The target is the bacterial CRISPR-associated endoribonuclease Cas2.

Target sequence: MSTRGWYLVAYDVRDDARLRRTAKLLEGYGERVQYSVFRCHLSTREEEKLRWDLTRLLVKEDGWLIVPVCESCIKRLRKRDTRAAWPEDPPGHVII

Starting binder: SKEDDKEFAEAIRNAVLNYKPQGKGMSPKAALSVLGKIVRVLMLAFPEVFKKLKKKVEKAIEKGEVDKLLKYLDKYLRENQ

Modelled complex:
């Protein structure tokens, strides 16, 4: 029996060094689906650890959000090319 | 479909419930920014709901009127049962 759930994780980080560290942190937890957005398959313990890691890493002007989502939502995201889907994201700003 | 609509509404509700109580002193501007990123991704996953609600959802986020977002979702679900 699995205790893992699916989550979307988004961040808005105002410092280039913190941005790179945040992206690298999230690569250890999941897979990128859009600029500054990851899908992660986490246990409750892993979700709590990620929340703590983001709280330590980021500051007041930064934003982050962890949202539980159902598996069908994740499957729909896998079927679509989300990297090119939102026209307001500039192509070069994702330096990670 | 009705299942798609319920899944979309639940995901948005979860995002709204999680975005304010960050417990970290996150600024309201930063919180709205990340909520917008999540909503955009969810809209890509639910294109029929996106087509019907895009303008209302984006305006609510832009103005910081997140309680209206939940009201729009509730009304939409009632009207499309």
């Amino acid at each position: 029996m699995s205790t893992r759930g699916w989550y979307l994780v988004a961040y808005d980080v105002r410092d280039d060094a913190r941005l790179r560290r945040t992206a690298k942190l999230l690569e250890g937890y999941g897979e990128r689906v859009q600029y500054s957005v990851f899908r992660c398959h986490l246990s409750t313990r892993e979700e709590e650890k990620l929340r703590w890691d983001l709280t330590r890493l980021l500051v007041k002007e930064d934003g982050w959000l962890i949202v539980p989502v159902c598996e069908s939502c994740i499957k729909r995201l896998r079927k679509r090319d989300t990297r090119a889907a939102w026209p307001e994201d500039p192509p070069g700003h994702v330096i990670i | 479909s009705k299942e798609d609509d319920k899944e979309f509404a639940e995901a948005i509700r979860n995002a709204v419930l999680n975005y304010k109580p960050q417990g970290k002193g996150m600024s309201p501007k930063a919180a709205l920014s990340v909520l917008g990123k999540i909503v955009r991704v969810l809209m890509l996953a639910f294109p029929e709901v996106f087509k019907k609600l895009k303008k209302k959802v984006e305006k609510a986020i832009e103005k910081g009127e997140v309680d209206k977002l939940l009201k729009y979702l509730d009304k939409y679900l009632r009207e499309n049962q």

Every structure and change in binding described here is a prediction, not a measurement.

## Positions 15 and 37

What does Ala15→Lys + Lys37→His do to the binder? Computed binding goes down sharply. Ala15 rests against target Val67, whereas Lys15 brings a positive charge near target Arg51. His37 only grazes the target strand that Lys37 leans on. Repulsion and lost packing may both contribute.

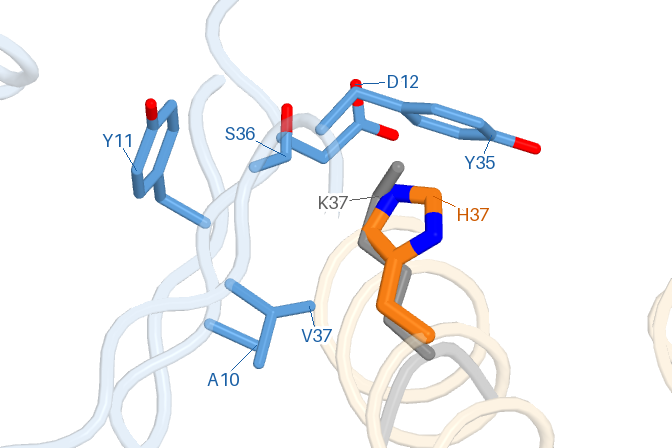
Lys37→His, with the old side chain gray, the new one orange, and target residues including Ala10, Tyr11 and Ser36 blue. These views use one predicted model apiece and draw its polar contacts as dashes; the discussion ignores those that don't recur across predictions.

## Along the second helix

How does Ser33→Gly + Leu35→Glu + Leu44→Arg fare? It scores far below the parent sequence. The variant has no reliably predicted position on the target, so only the old contacts offer clues: binder Ser33 hydrogen-bonds to target Asp12, and binder Leu44 lies against target Trp86. Glycine removes that serine's hydroxyl and may loosen the helix.

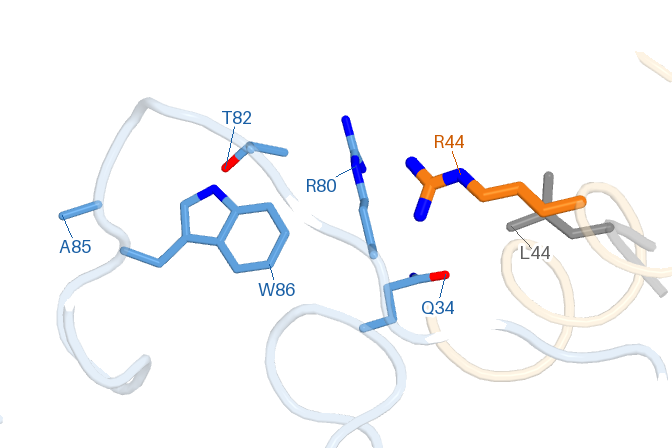
Leu44→Arg near target Gln34, Arg80 and Trp86.

## Positions 34 and 40

What about Val34→Phe + Arg40→Asp? Predicted binding is much weaker. Binder Val34 nestles between target residues 10–12 and 63–65. The variant loses its contact with Ala10, along with hydrogen bonds to target Lys60 and Pro68. The ring may be too bulky, though the charge reversal could also matter.

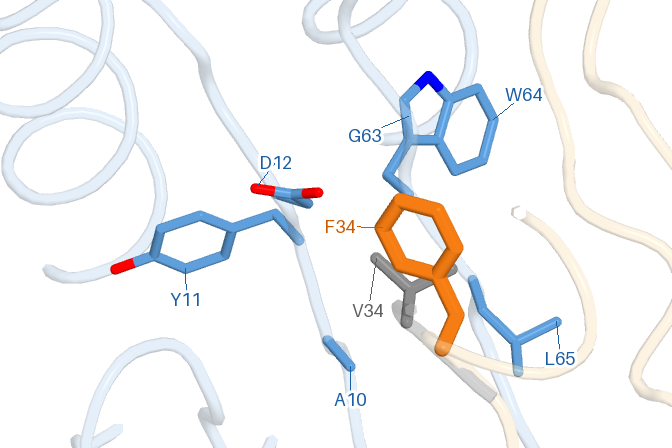
Val34→Phe among target Ala10, Tyr11, Trp64 and Leu65.

## Three aliphatic side chains

Does Lys24→Leu + Arg40→Leu + Leu42→Ile help? No, computed binding goes down. Neither new leucine finds a lasting partner, and binder Ile42 meets target Leu8 just as leucine does. The contacts explain little, though trading exposed charges for unburied hydrophobic groups may be unfavorable.

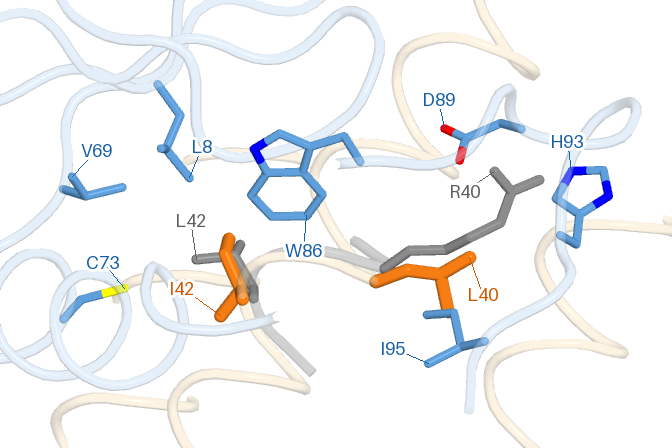
Arg40→Leu + Leu42→Ile with target Leu8, Trp86 and Asp89.

## One added carbon

What follows from Val34→Ile alone? The variant scores below the parent sequence. Isoleucine keeps most of valine's neighbors, but in the binder's loop Met26 leaves target Trp64 and Ser27 loses its backbone hydrogen bond to target Lys60. This suggests there is little spare room at position 34.

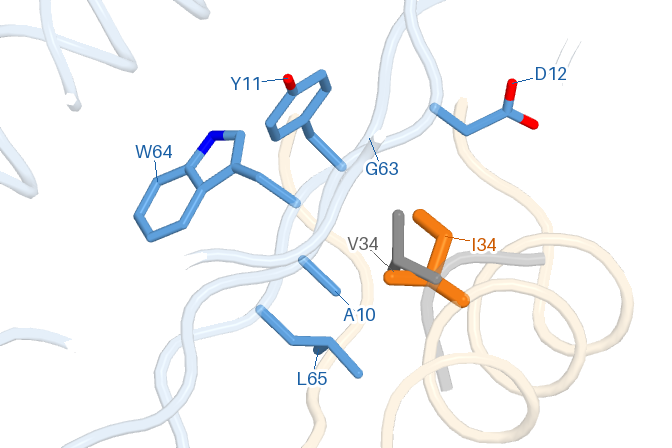
Val34→Ile beside target Ala10, Asp12 and Trp64.

## Position 30

Is there room for Ala30→Trp? Apparently not, as predicted binding is far weaker. Alanine, early in the second helix, sits against target Asp62. Tryptophan reaches target Asp12, Arg14, Glu61 and His93, but the binder's loop again loses its hold on Lys60 and Trp64. The ring seems to gain contacts by displacing its neighbors.

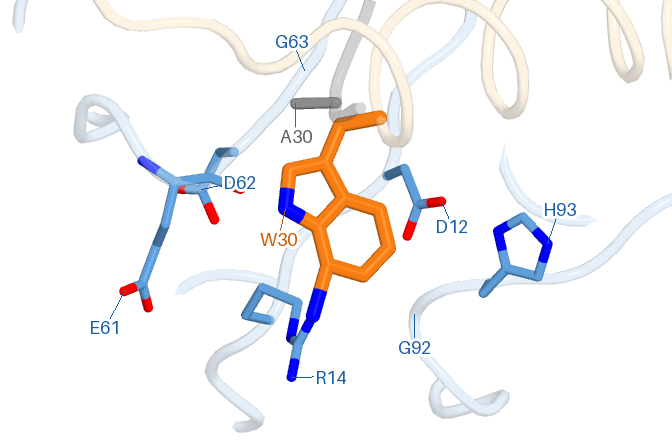
Ala30→Trp among target Asp12, Arg14, Glu61 and Asp62.

## A charge at position 22

Does Gln22→Glu make a difference? Computed binding is essentially unchanged, and the parent sequence stays. This first-helix glutamine only brushes target Arg51, Trp64 and Leu65, and glutamate makes no lasting contact, so there seems little to lose.

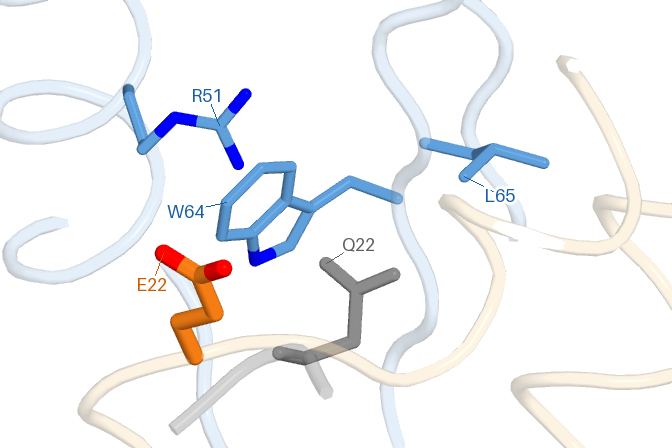
Gln22→Glu near target Arg51, Trp64 and Leu65.

## Positions 27, 37 and 45

Where does Ser27→Pro + Lys37→Gln + Ala45→Phe land? It scores below the parent sequence. Proline, which has no backbone NH, touches target Lys60 without serine's hydrogen bond. Binder Gln37 trades packing for a bond to target Tyr11's backbone. Phe45 reaches target Arg80, while binder Glu7 loses its salt bridge to target Arg76. Any of these could be responsible.

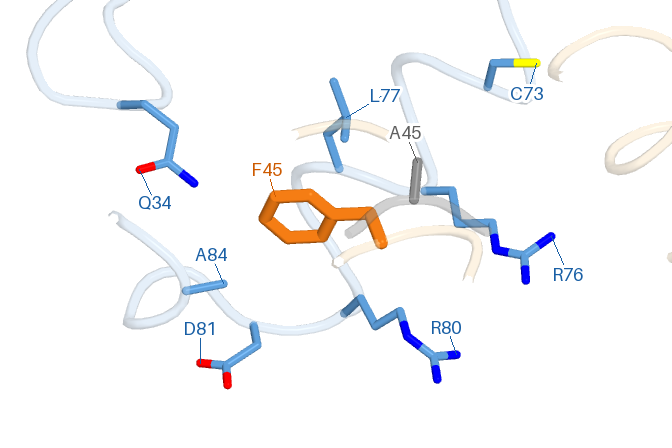
Ala45→Phe beside target Arg76, Leu77 and Arg80.

## Positions 45, 46 and 58

What happens with Ala45→Val + Phe46→Met + Glu58→Asn? Predicted binding is weaker. Val45 adds a contact with target Arg80, and position 58 stays out of the interface. Met46, just past the second helix, gives up the ring's packing against target Cys73 and Arg76, a plausible source of the loss.

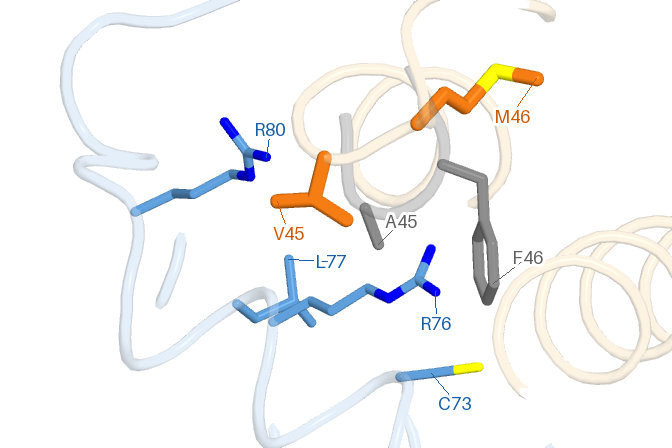
Ala45→Val + Phe46→Met with target Cys73, Arg76, Leu77 and Arg80.

## A hydroxyl at position 46

And Phe46→Tyr by itself? Computed binding goes up, and this variant becomes the parent sequence. Both rings lie against target Cys73 and Arg76, so the contacts do not explain the gain. A hydroxyl may simply suit the polar surroundings of the arginine.

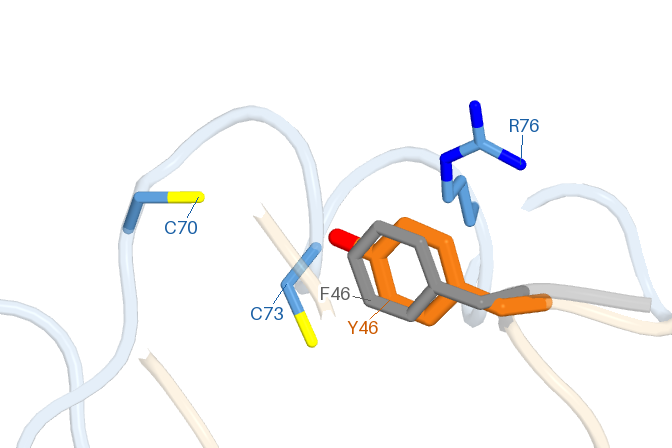
Phe46→Tyr next to target Cys70, Cys73 and Arg76.

## Positions 41 and 47

How does Val41→Thr + Pro47→Val compare? It scores above the parent sequence, and both substitutions carry forward. Threonine, similar to valine in shape, stays against target Val37 and Leu77. Val47 reaches target Arg80, where proline has no partner. Binder Tyr19 also gains target Leu65, and binder Gln22 bonds to target Ile66's backbone. Either substitution could drive the gain.

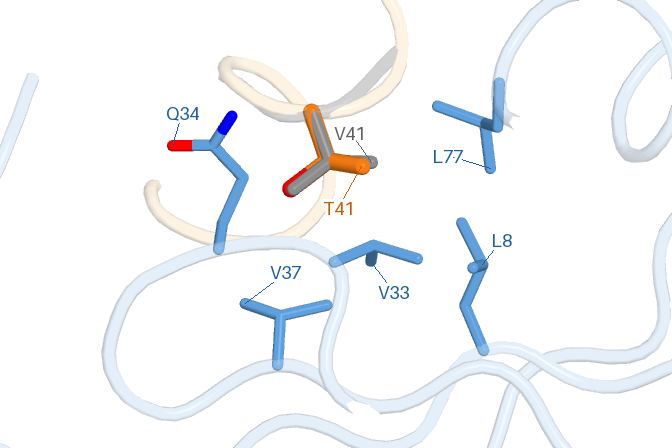
Val41→Thr among target Leu8, Gln34, Val37 and Leu77.

## Rings on the first helix

What would you expect from Asp4→Tyr + Asn14→Trp? Predicted binding is much weaker. Tyr4 touches target Ser72 and Arg76, but the salt bridges from binder positions 4 and 7 to that arginine disappear. Trp14 replaces a hydrogen bond to target Pro68 with packing. The added surface seems a poor exchange for those polar links.

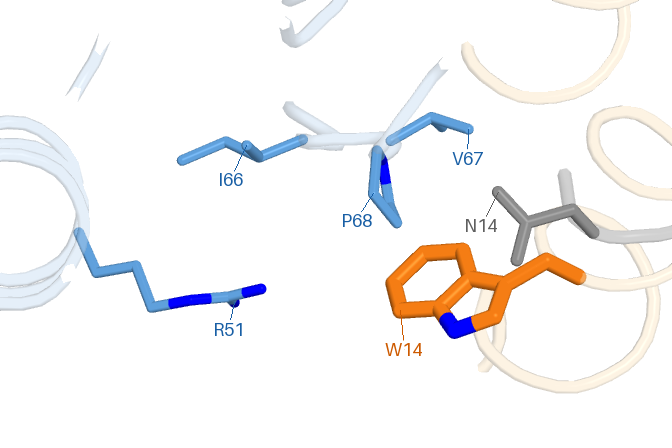
Asn14→Trp beside target Val67 and Pro68.

## Positions 14, 33 and 37

How about Asn14→Ser + Ser33→Val + Lys37→Tyr? Computed binding goes down steeply, and the binder's placement becomes uncertain. In the parent sequence these residues hydrogen-bond to target Pro68, Asp12 and Ser36, respectively. Disturbing them together may remove too much of what orients the binder.

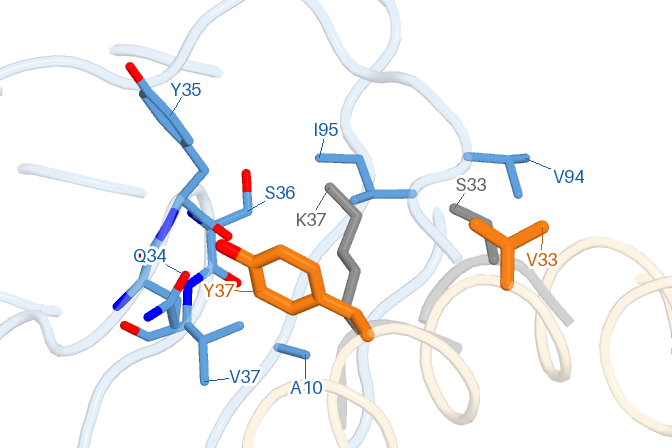
Lys37→Tyr + Ser33→Val, overlaid on the earlier design's pose, near target Ala10, Tyr35 and Ser36.

## Positions 27 and 41

Which way does Ser27→Lys + Thr41→Ser move things? The variant scores far below the parent sequence, and the binder sits differently. Lys27 loses the backbone bond to target Lys60, while Ser41 only skims target Val37 and leaves Leu77. Threonine's methyl group may matter, although it is not tested alone.

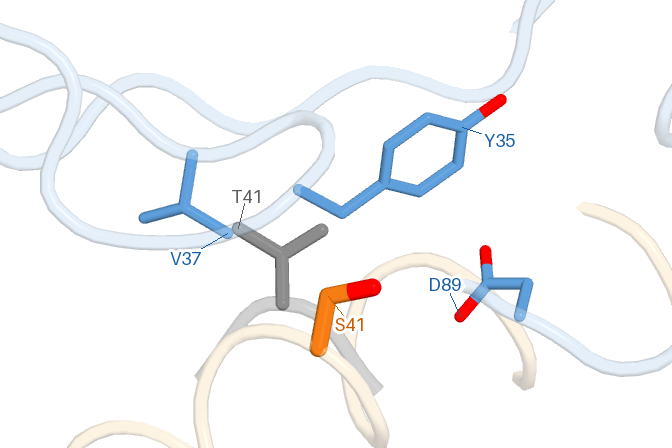
Thr41→Ser near target Tyr35, Val37 and Asp89, with the old binder overlaid on the new pose.

## Methionine at position 22

What does Gln22→Met change? Predicted binding stays about level, so glutamine is retained. Methionine keeps the contact with target Leu65 but not the bond to Ile66, and binder Asn14 loses its bond to target Pro68. Neither hydrogen bond appears essential.

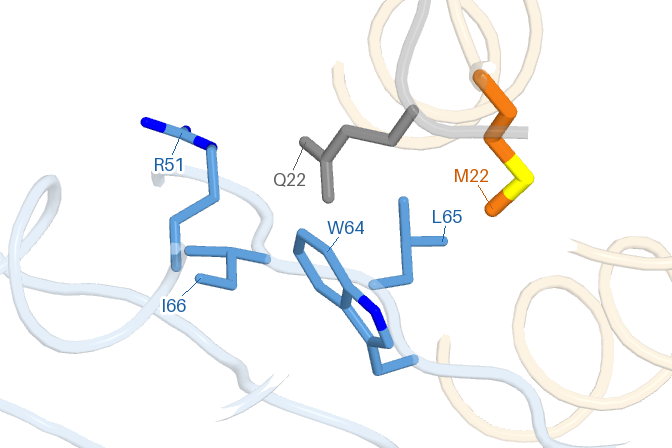
Gln22→Met beside target Leu65 and Ile66.

## Positions 27, 29 and 34

What comes of Ser27→Asn + Lys29→Ala + Val34→Ala? Predicted binding is stronger, making this the new parent sequence. Asn27 keeps the backbone bond to target Lys60 and adds contact with Glu61. Ala29 removes a positive charge near target Arg14. Ala34 retains target Ala10 and Trp64, while binder Ala30 now reaches target Asp12. Less repulsion and a closer fit are both plausible, but the credit cannot be divided.

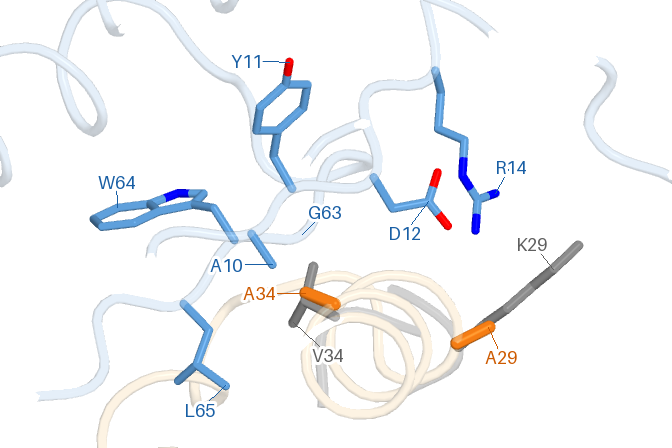
Val34→Ala + Lys29→Ala with target Ala10, Arg14 and Trp64.

## A charge at position 34

How does the interface respond to Ala34→Arg? Computed binding goes down a long way. The binder shifts, and its arginine bonds to the backbone of target Glu61, close to the like-charged target Arg14. The snug site by target Ala10 and Trp64 probably cannot house a long, charged side chain.

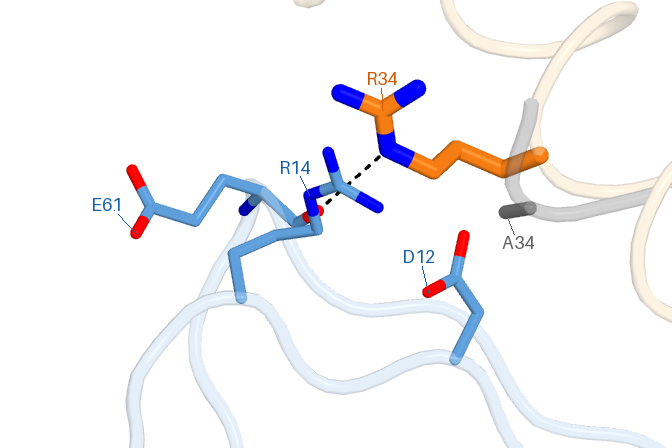
Ala34→Arg near target Asp12, Arg14 and Glu61, with the old binder overlaid on the new pose.

## Positions 27 and 34

What of Asn27→Asp + Ala34→Leu? It scores far below the parent sequence. Leucine touches more of the target than alanine, yet binder Tyr19 and Gln22 lose target Leu65, again suggesting crowding. Asp27 lets go of target Lys60 and Glu61, perhaps repelled by the glutamate.

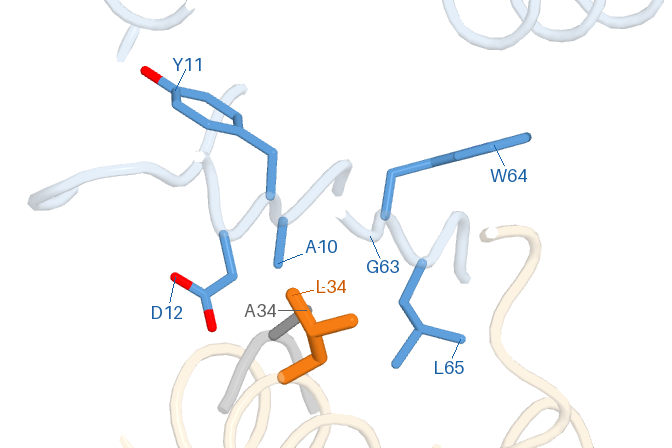
Ala34→Leu among target Ala10, Tyr11, Trp64 and Leu65.

## Positions 22 and 35

Does Gln22→Gly + Leu35→Tyr pay off? No, predicted binding is far weaker. Gly22 loses target Leu65 and Ile66, while Tyr35 still meets Leu65. Since other side chains are tolerated at binder position 22, glycine's flexibility or tyrosine's bulk may be the cause.

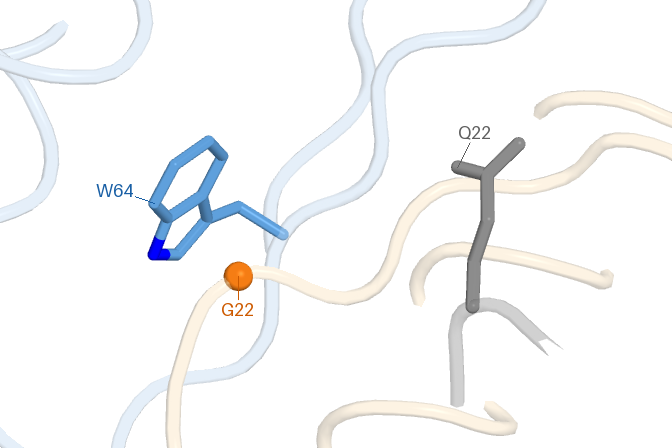
Gln22→Gly near target Trp64, with the old binder overlaid on the new pose.

## What Cas2 asks of a binder

The best design carries Ser27→Asn + Lys29→Ala + Val34→Ala + Val41→Thr + Phe46→Tyr + Pro47→Val. It scores far above the start, and its interface is confidently predicted.

Final binder: SKEDDKEFAEAIRNAVLNYKPQGKGMNPAAALSALGKIVRTLMLAYVEVFKKLKKKVEKAIEKGEVDKLLKYLDKYLRENQ

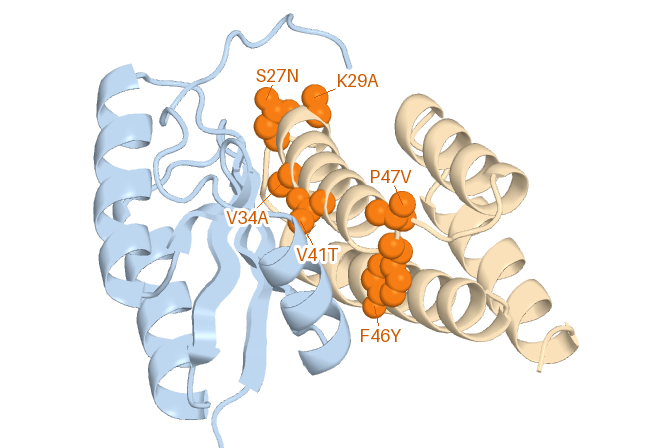
The final complex, with the target pale blue, the binder pale orange and side chains that differ from the start as orange spheres.

The predictions favor a second helix lying close against the target's strands, with small side chains at binder positions 30 and 34. Around them, the favored design keeps Ser33's hydroxyl for target Asp12, a long Lys37 for target Tyr11 and Ser36, and branched Ile38 and Thr41 for the hydrophobic patch around target Leu8.

On one flank, they favor a binder residue 27 that preserves the backbone bond to target Lys60, and possibly a neutral residue 29 beside target Arg14. On the other, they favor tyrosine at binder position 46 and acidic residues at 4 and 7 around target Arg76, with binder Val47 against target Arg80.

Single substitutions support the preferences at 30, 34 and 46, while the rest are inferred from combined changes and contacts. Above all, the predictions discourage bulk at 30 or 34, and they suggest avoiding positive charge beside the target's arginines and new contacts that displace existing ones.